The target was the organic hydroperoxide reductase OsmC/OhrA from Nocardiopsaceae.

Target sequence: MTDNPGNPENREEAESGTVHRAVATAEGGHVRTEDGAVSSALGSPLNPSQGAPTPENLLAAGFAACLHHAAAEAAAGGDDEGDRPVRVRTTVGLDRDDDGRYALDVRATVFAEGMSEDQQEAIAREANGIWPFGGEHDPRFTVSVSPGENKPPG

Starting minibinder sequence: MSEETMEAMLEIAEESGDPPAVALLSIMLEVYEASSGDDEEDEAMREIIPELIERLLDWIERRQS

A model of the two together, with the target as the first chain:
């Protein structure tokens, strides 16, 4: 019998943390995942592109599109600037806790560059109040919605 | 979950007049169907996704009333 020290995923206590993860961005009338597995126009059904996107890819794109719609509404309601240039980035992870329980984690950032910090915070908060997944705490599904930074990353 | 049940849910979502909600429900149903394996990750998704669908459908109903 050989030992199995090189297989870290066979013990759940050794691998708490993120098991799978995907990132998507919705802006400019489109949503896409970082790996390109999903790329679609906003307001259209999200069809898998070529290949087989992961469940997290699909969810990240879907959450980004959904939150983008809410964020655009929030931006229009706060300041009527005619153009509502918001960008939403989601990170969807399937996480495993110390007890071996799985949870889906959604971290979303709402970028409204060109608006004041107070407006960006208000837009993110309002968007989180509009879309379906703000508010209630569920141990198997966690969601956070935050404003993006005013300064673009370098 | 049967195809008939999925079509009924999509009809409800389409009545909301919110295309992102329809798209998200469609994606959640697809993820549920794709999570058919015996591994722990697929089992977890089969437990989590129905709760997300319920939350989305409840949200749709609240906006229509």
């Amino acid at each position: 019998m050989t030992d199995n020290p090189g297989n870290p995923e066979n013990r759940e206590e050794a691998e708490s943390g993120t098991v799978h993860r995907a990132v998507a961005t919705a802006e400019g009338g489109h949503v896409r995942t970082e790996d390109g597995a999903v790329s679609s126009a906003l307001g259209s059904p999200l069809n898998p592109s070529q290949g087989a996107p992961t469940p997290e890819n699909l969810l990240a794109a879907g959450f980004a599109a959904c939150l983008h719609h809410a964020a655009a509404e929030a931006a229009a309601g706060g300041d009527d600037e005619g153009d509502r240039p918001v960008r939403v980035r989601t990170t969807v992870g399937l996480d495993r806790d110390d007890d071996g329980r799985y949870a889906l984690d959604v971290r979303a950032t709402v970028f409204a560059e060109g608006m004041s910090e107070d407006q960006q915070e208000a837009i993110a908060r309002e968007a989180n109040g509009i879309w379906p997944f703000g508010g209630e705490h569920d141990p198997r599904f966690t969601v956070s919605v935050s404003p993006g930074e005013n300064k673009p990353p370098g | 979950m049967s195809e008939e049940t999925m079509e009924a849910m999509l009809e409800i979502a389409e009545e909301s007049g919110d295309p992102p909600a329809v798209a998200l429900l469609s994606i959640m149903l697809e993820v549920y169907e794709a999570s058919s394996g015996d591994d722990e990750e697929d089992e977890a998704m089969r437990e989590i996704i129905p709760e997300l669908i319920e939350r989305l459908l409840d949200w749709i109903e609240r906006r229509q009333s």

Every structure and outcome here comes from computed predictions of the interface, with no affinity measured.

We begin with I12T, in the binder's first helix, where the isoleucine had no lasting contact with the target. The replacement was predicted to be harmless. Threonine also stayed clear of the target, and the starting design remained the reference, our best so far.

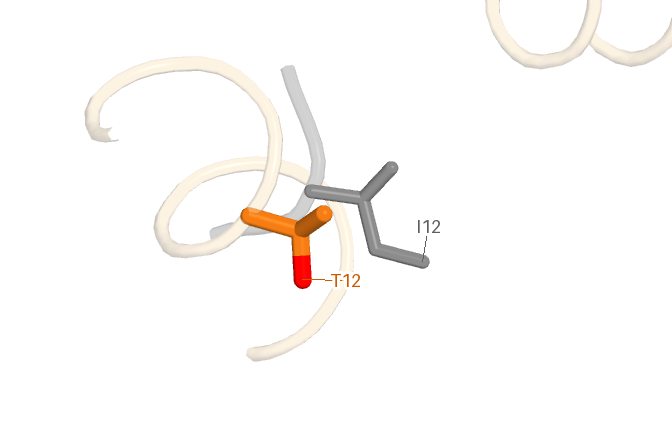
I12T, with no target residue near enough to draw; close-ups show old side chains in gray, new ones in orange and target residues in blue. Each close-up shows one of several predicted models, with close polar atoms joined by dashes; the description keeps to bonds found in a majority of the models.

Next came E51A, in the third helix. This glutamate formed a salt bridge with target R140 but also lay near the negatively charged target D138. The predicted effect was positive, and this design became the reference. Alanine rested against target R140 and F141, while binder L52 gained contact with target F63 and F133, and binder R55 with target F141. Relieving the repulsion and letting the helix settle on these aromatic rings probably outweighed the lost salt bridge.

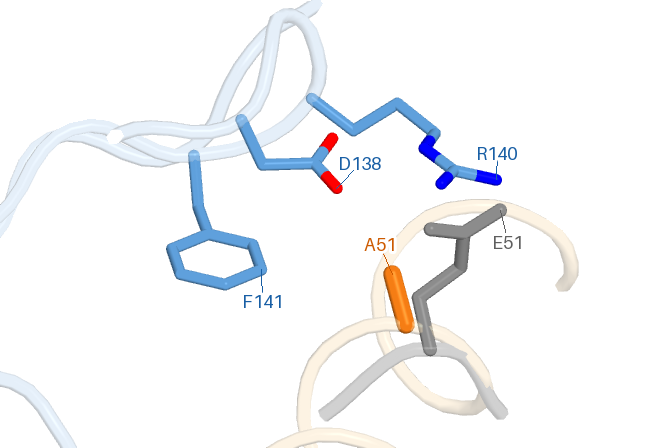
E51A beside target D138, R140 and F141.

In I27H+E41A, the second-helix isoleucine had lain against target L46, L58 and L59, and the third-helix glutamate against target V19 and L94. The pair was predicted to be very harmful, leaving no reliable binding pose. A polar histidine may suit that leucine patch poorly, though shortening E41 could also have contributed.

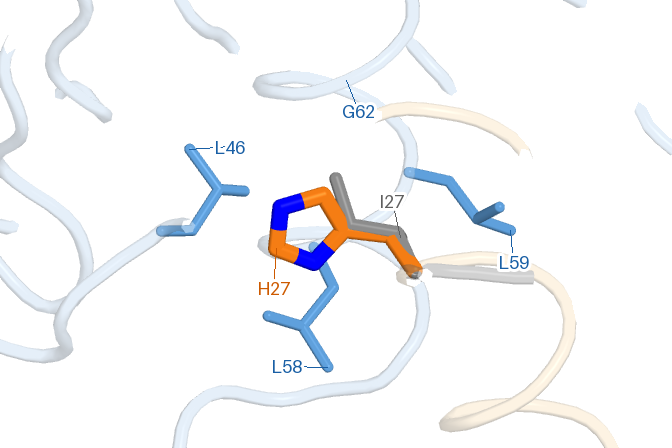
I27H overlaid on the reference pose, with target L46, L58, L59 and G62.

A23R changed a second-helix alanine that only grazed target S44. The predicted effect was neutral. Arginine hydrogen-bonded to the backbone of target L42, but binder I27 lost contact with target L59, so a gain and a loss may have cancelled.

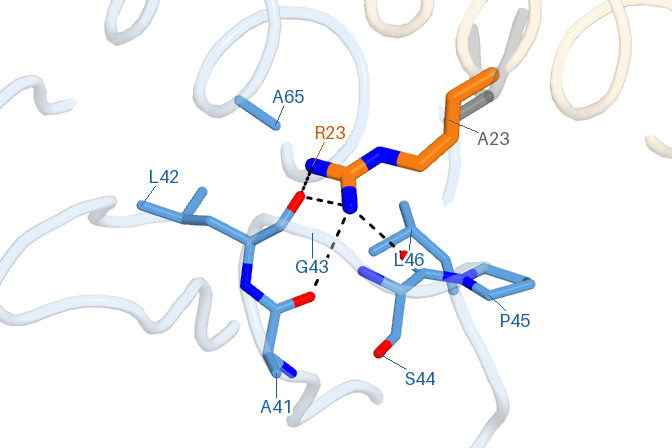
A23R near target L42, S44 and L46.

Now take E40P. This third-helix glutamate made a salt bridge to target R96 and both touched and hydrogen-bonded to target Y102. The replacement was predicted to be harmless. Proline kept only the packing against Y102, suggesting that those polar bonds contributed little.

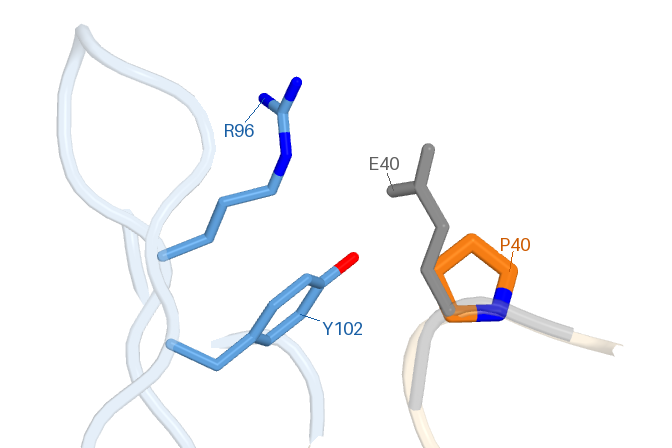
E40P with target R96 and Y102.

E41D+R55K shortened two third-helix residues while preserving their charges. E41 had touched target V19 and L94, and R55 had lain against target F133 and F141 while hydrogen-bonding to the backbone of target E136. Here the predicted effect was negative. Aspartate lost V19, and lysine kept both rings but lost the hydrogen bond. Either loss could have mattered.

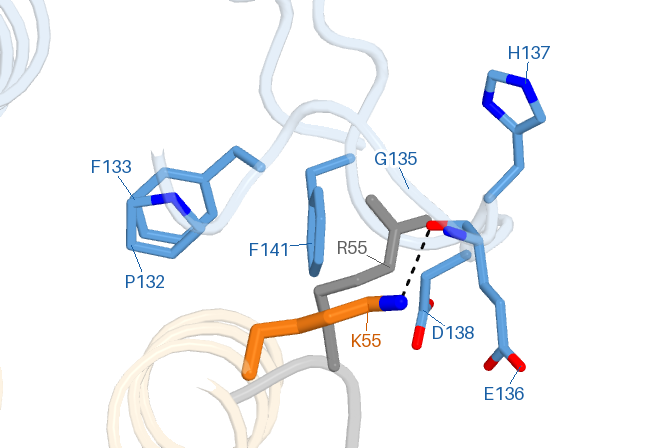
R55K with target F133, E136 and F141.

Back in the first helix, M9L replaced a methionine with no persistent partner on the target. The prediction was essentially unchanged. Leucine found no partner either, consistent with this position lying outside the interface.

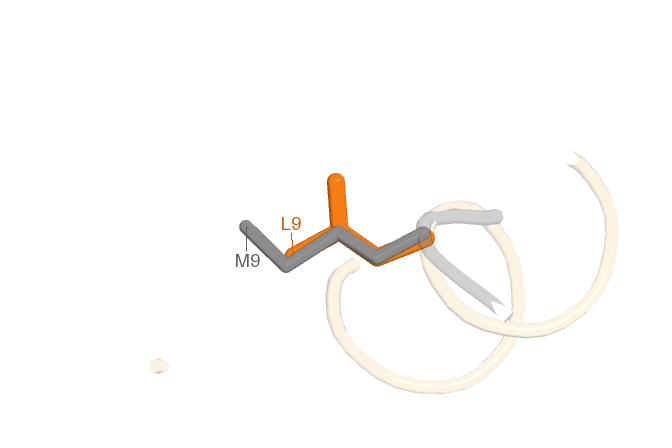
M9L, with no target residue within drawing range.

A44L enlarged a third-helix alanine that sat against target Y102. This was predicted to be harmful. Leucine additionally reached target A103 and R140, but binder I48 lost target A103, binder A51 lost target F141, and binder E41 approached the like-charged target E56. The extra bulk apparently shifted the helix, so a side chain can touch more while its neighbours fit less well.

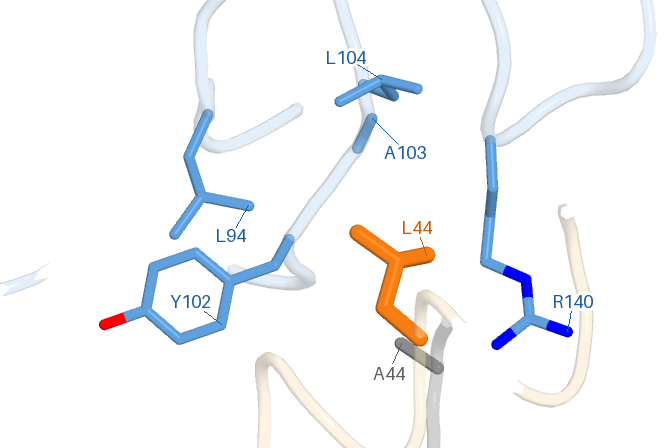
A44L with target Y102, A103 and R140, the old binder overlaid on the new pose.

Then came V31A+R63I. The second-helix valine had touched target P55, L58 and L59, while the arginine, late in the third helix, had no regular target contact. Together they were predicted to be helpful, and the reference now carried E51A+V31A+R63I. Alanine kept the valine's partners, and I63 remained away from the target. Binder I27 traded target L59 for G62, binder A34 reached target P55, and binder E41 reached target H20, although binder W59 lost its hydrogen bond to the backbone of target I130. A smaller residue at 31 may have let the helix sit closer, but neither replacement was tested alone.

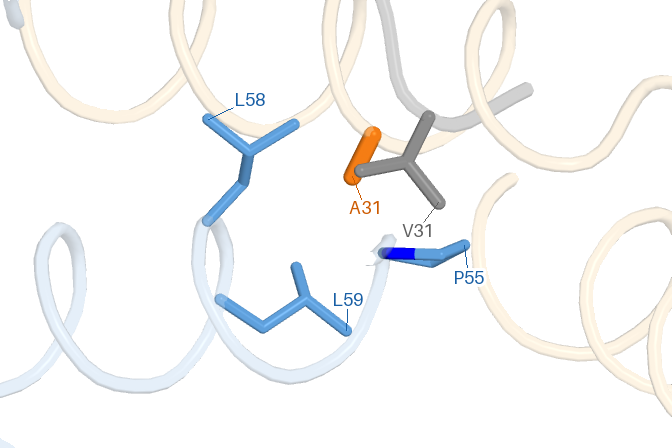
V31A against target P55, L58 and L59.

I48T altered a third-helix isoleucine nestled against target A103 and L104. The predicted effect was strongly negative, and no dependable pose emerged. Threonine is branched like isoleucine but smaller and polar, so it probably could not cover this hydrophobic spot.

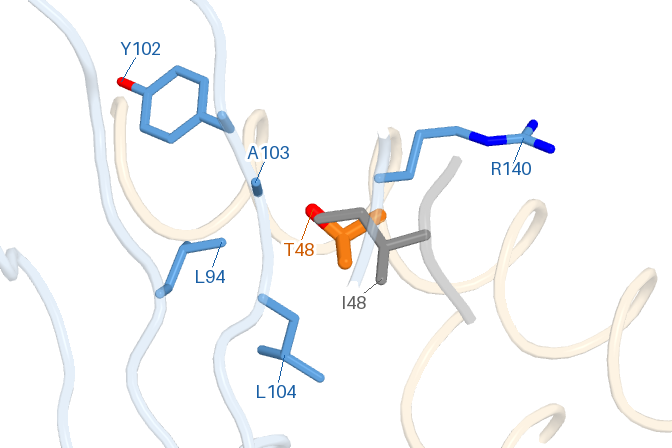
I48T superimposed on the reference pose, near target A103 and L104.

With R55L we return to the arginine that lay on target F133 and F141 and bonded to the backbone of target E136. Leucine was predicted to be very harmful, and the binder could not be placed with confidence. Hydrophobicity alone seemed insufficient here. Arginine offers a long chain for the rings and a hydrogen-bonding tip, a combination that the earlier lysine had reproduced only in part.

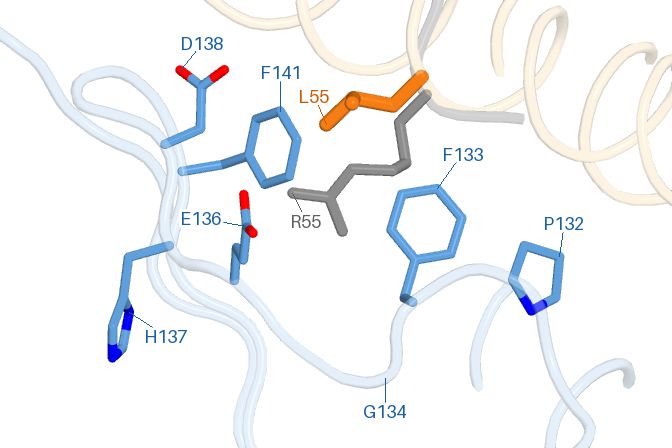
R55L laid over the reference pose, with target F133, E136 and F141.

L52N changed a third-helix leucine surrounded by target L59, F63, F133 and F141. Its predicted effect was severely negative, with no trustworthy pose. Burying a polar amide among those side chains would likely leave its hydrogen-bonding groups unsatisfied.

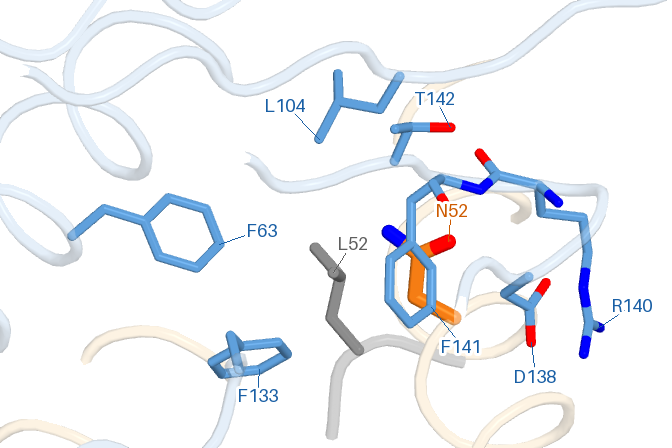
L52N placed on the reference pose, among target F63, F133 and F141.

E30L+E40P replaced a second-helix glutamate that brushed target L58, along with the glutamate touching and hydrogen-bonding to target Y102. The combination was predicted to be harmless. L30 only skimmed target L46 and L58, and P40 stayed against Y102, suggesting that both positions were tolerant edges.

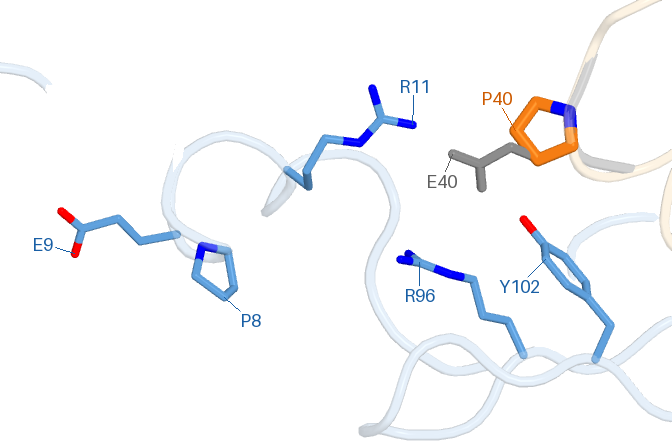
E40P, from E30L+E40P, near target R96 and Y102.

A31I+L52F added bulk at two sites, the alanine facing target P55, L58 and L59, and the leucine among target L59, F63, F133 and F141. The predicted effect was strongly negative. I31 kept the same partners and F52 exchanged target L59 for L104, but binder I27, A34 and M45 lost target G62, P55 and L104, respectively. Crowding at either site may have pushed the helices out of their close fit.

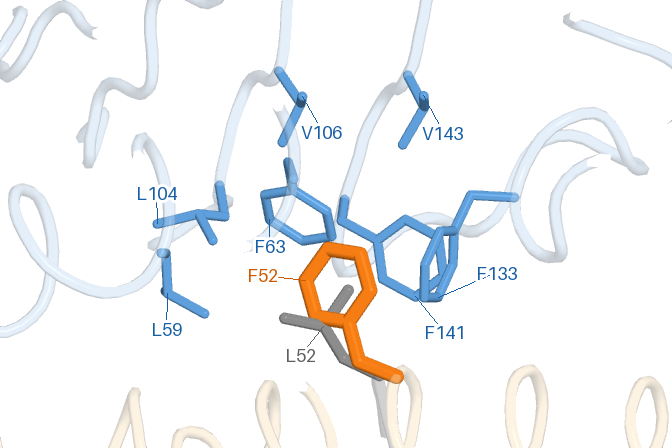
L52F with target L59, F63, L104, F133 and F141.

E40P was then tried alone on the current reference, again replacing the glutamate bonded to target Y102. It made no appreciable predicted difference. Proline touched the tyrosine and binder E41 took over the hydrogen bond, which may have compensated.

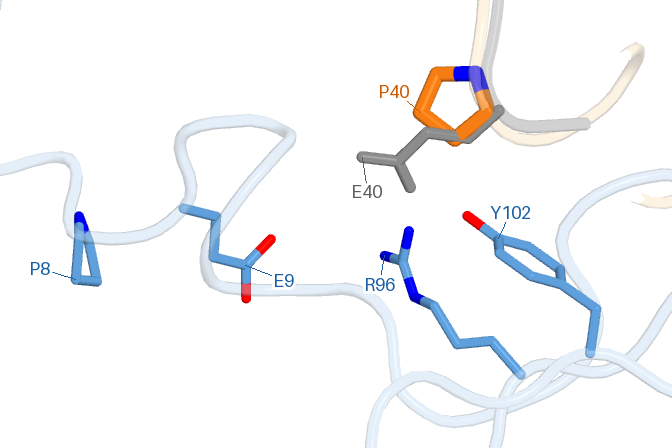
E40P alone, near target R96 and Y102.

In L24M+E40L, the second-helix leucine had touched target G62, C66 and F133, and the glutamate was again the partner of target Y102. These replacements were predicted to be harmless. M24 kept those contacts and added target F63, while L40 lay against Y102 and binder E41 supplied the hydrogen bond. Binder I27 and L52 lost some packing, so the flexible methionine seemed to fit without any net gain.

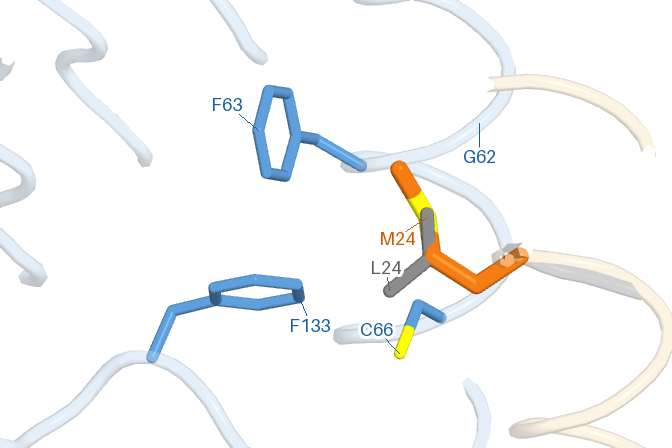
L24M with target G62, F63, C66 and F133.

S35M+I48A changed a loop serine that scarcely reached target P55 and the isoleucine against target A103 and L104. The pair was predicted to be highly harmful and yielded no convincing pose. Lost hydrophobic bulk at 48 would fit the threonine result, although the methionine's share could not be separated.

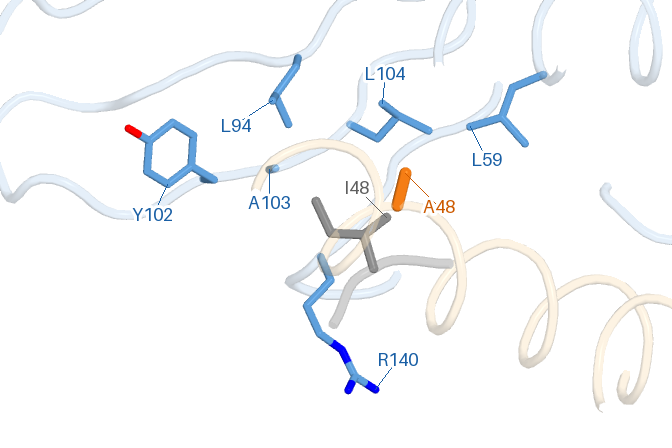
I48A overlaid on the reference pose, near target A103 and L104.

E30L by itself replaced the glutamate at the fringe of target L58. The predicted effect was neutral. Leucine made equally marginal contact, probably too little for its hydrophobicity to count.

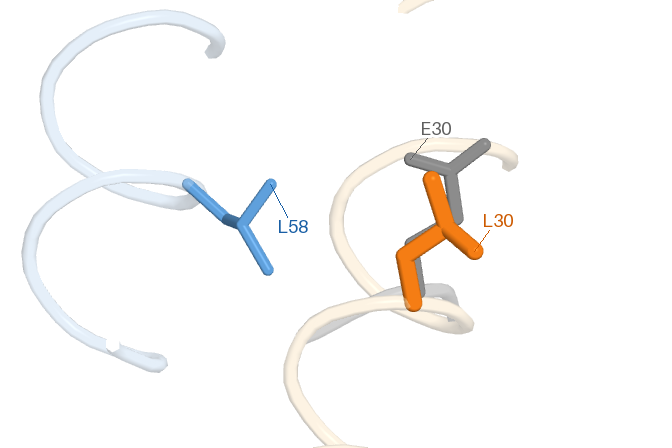
E30L beside target L58.

I27V+A34G trimmed two second-helix residues, the isoleucine against target L46, L58 and G62, and the alanine against target P55. The predicted effect was sharply negative. Valine retained the same partners, while glycine hardly reached P55. These modest contact changes did not explain so large a drop, though looser packing or glycine's tendency to weaken helices may have contributed.

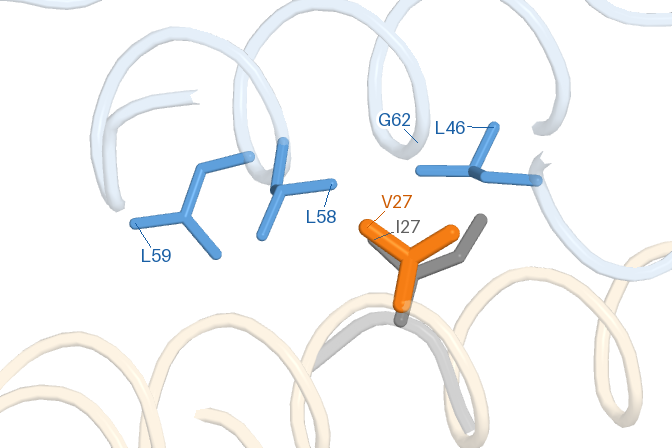
I27V with target L46, L58, L59 and G62.

The best design overall therefore carried E51A+V31A+R63I. It was predicted to be far better than the start, with a confidently modelled interface.

Final sequence: MSEETMEAMLEIAEESGDPPAVALLSIMLEAYEASSGDDEEDEAMREIIPALIERLLDWIERIQS

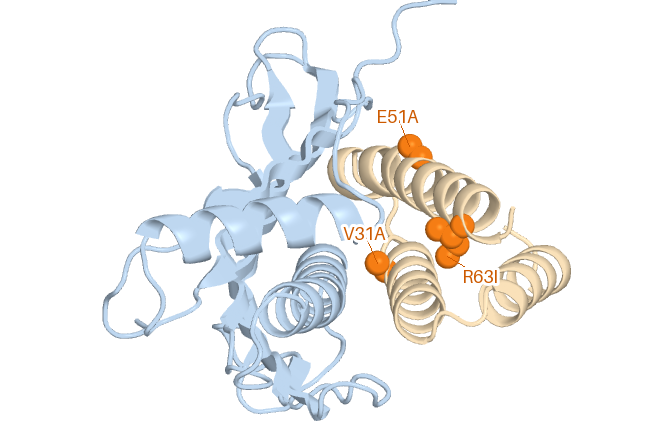
The final complex, with the target in pale blue, the binder in pale orange and side chains differing from the start as orange spheres.

So what does this target want? The predictions favored a close, largely hydrophobic fit from the binder's second and third helices. The clearest preferences were isoleucine at 48 against target A103 and L104, leucine at 52 among target L59, F63, F133 and F141, and arginine at 55 reaching the backbone of target E136. Leucine or methionine served at 24, and the paired replacements argued for keeping I27 and A34. Binder P20, M28, I49, L56 and W59 also lined the interface but were never varied.

Small side chains were favored at 44, at 51 and, less certainly, at 31, whereas binder positions 9, 12, 23, 30 and 40 tolerated the changes tried without benefit. The predictions argued against polar residues at 48 or 52, leucine at 55, an acidic side chain beside target D138, and extra bulk where the helices already sat close to the target.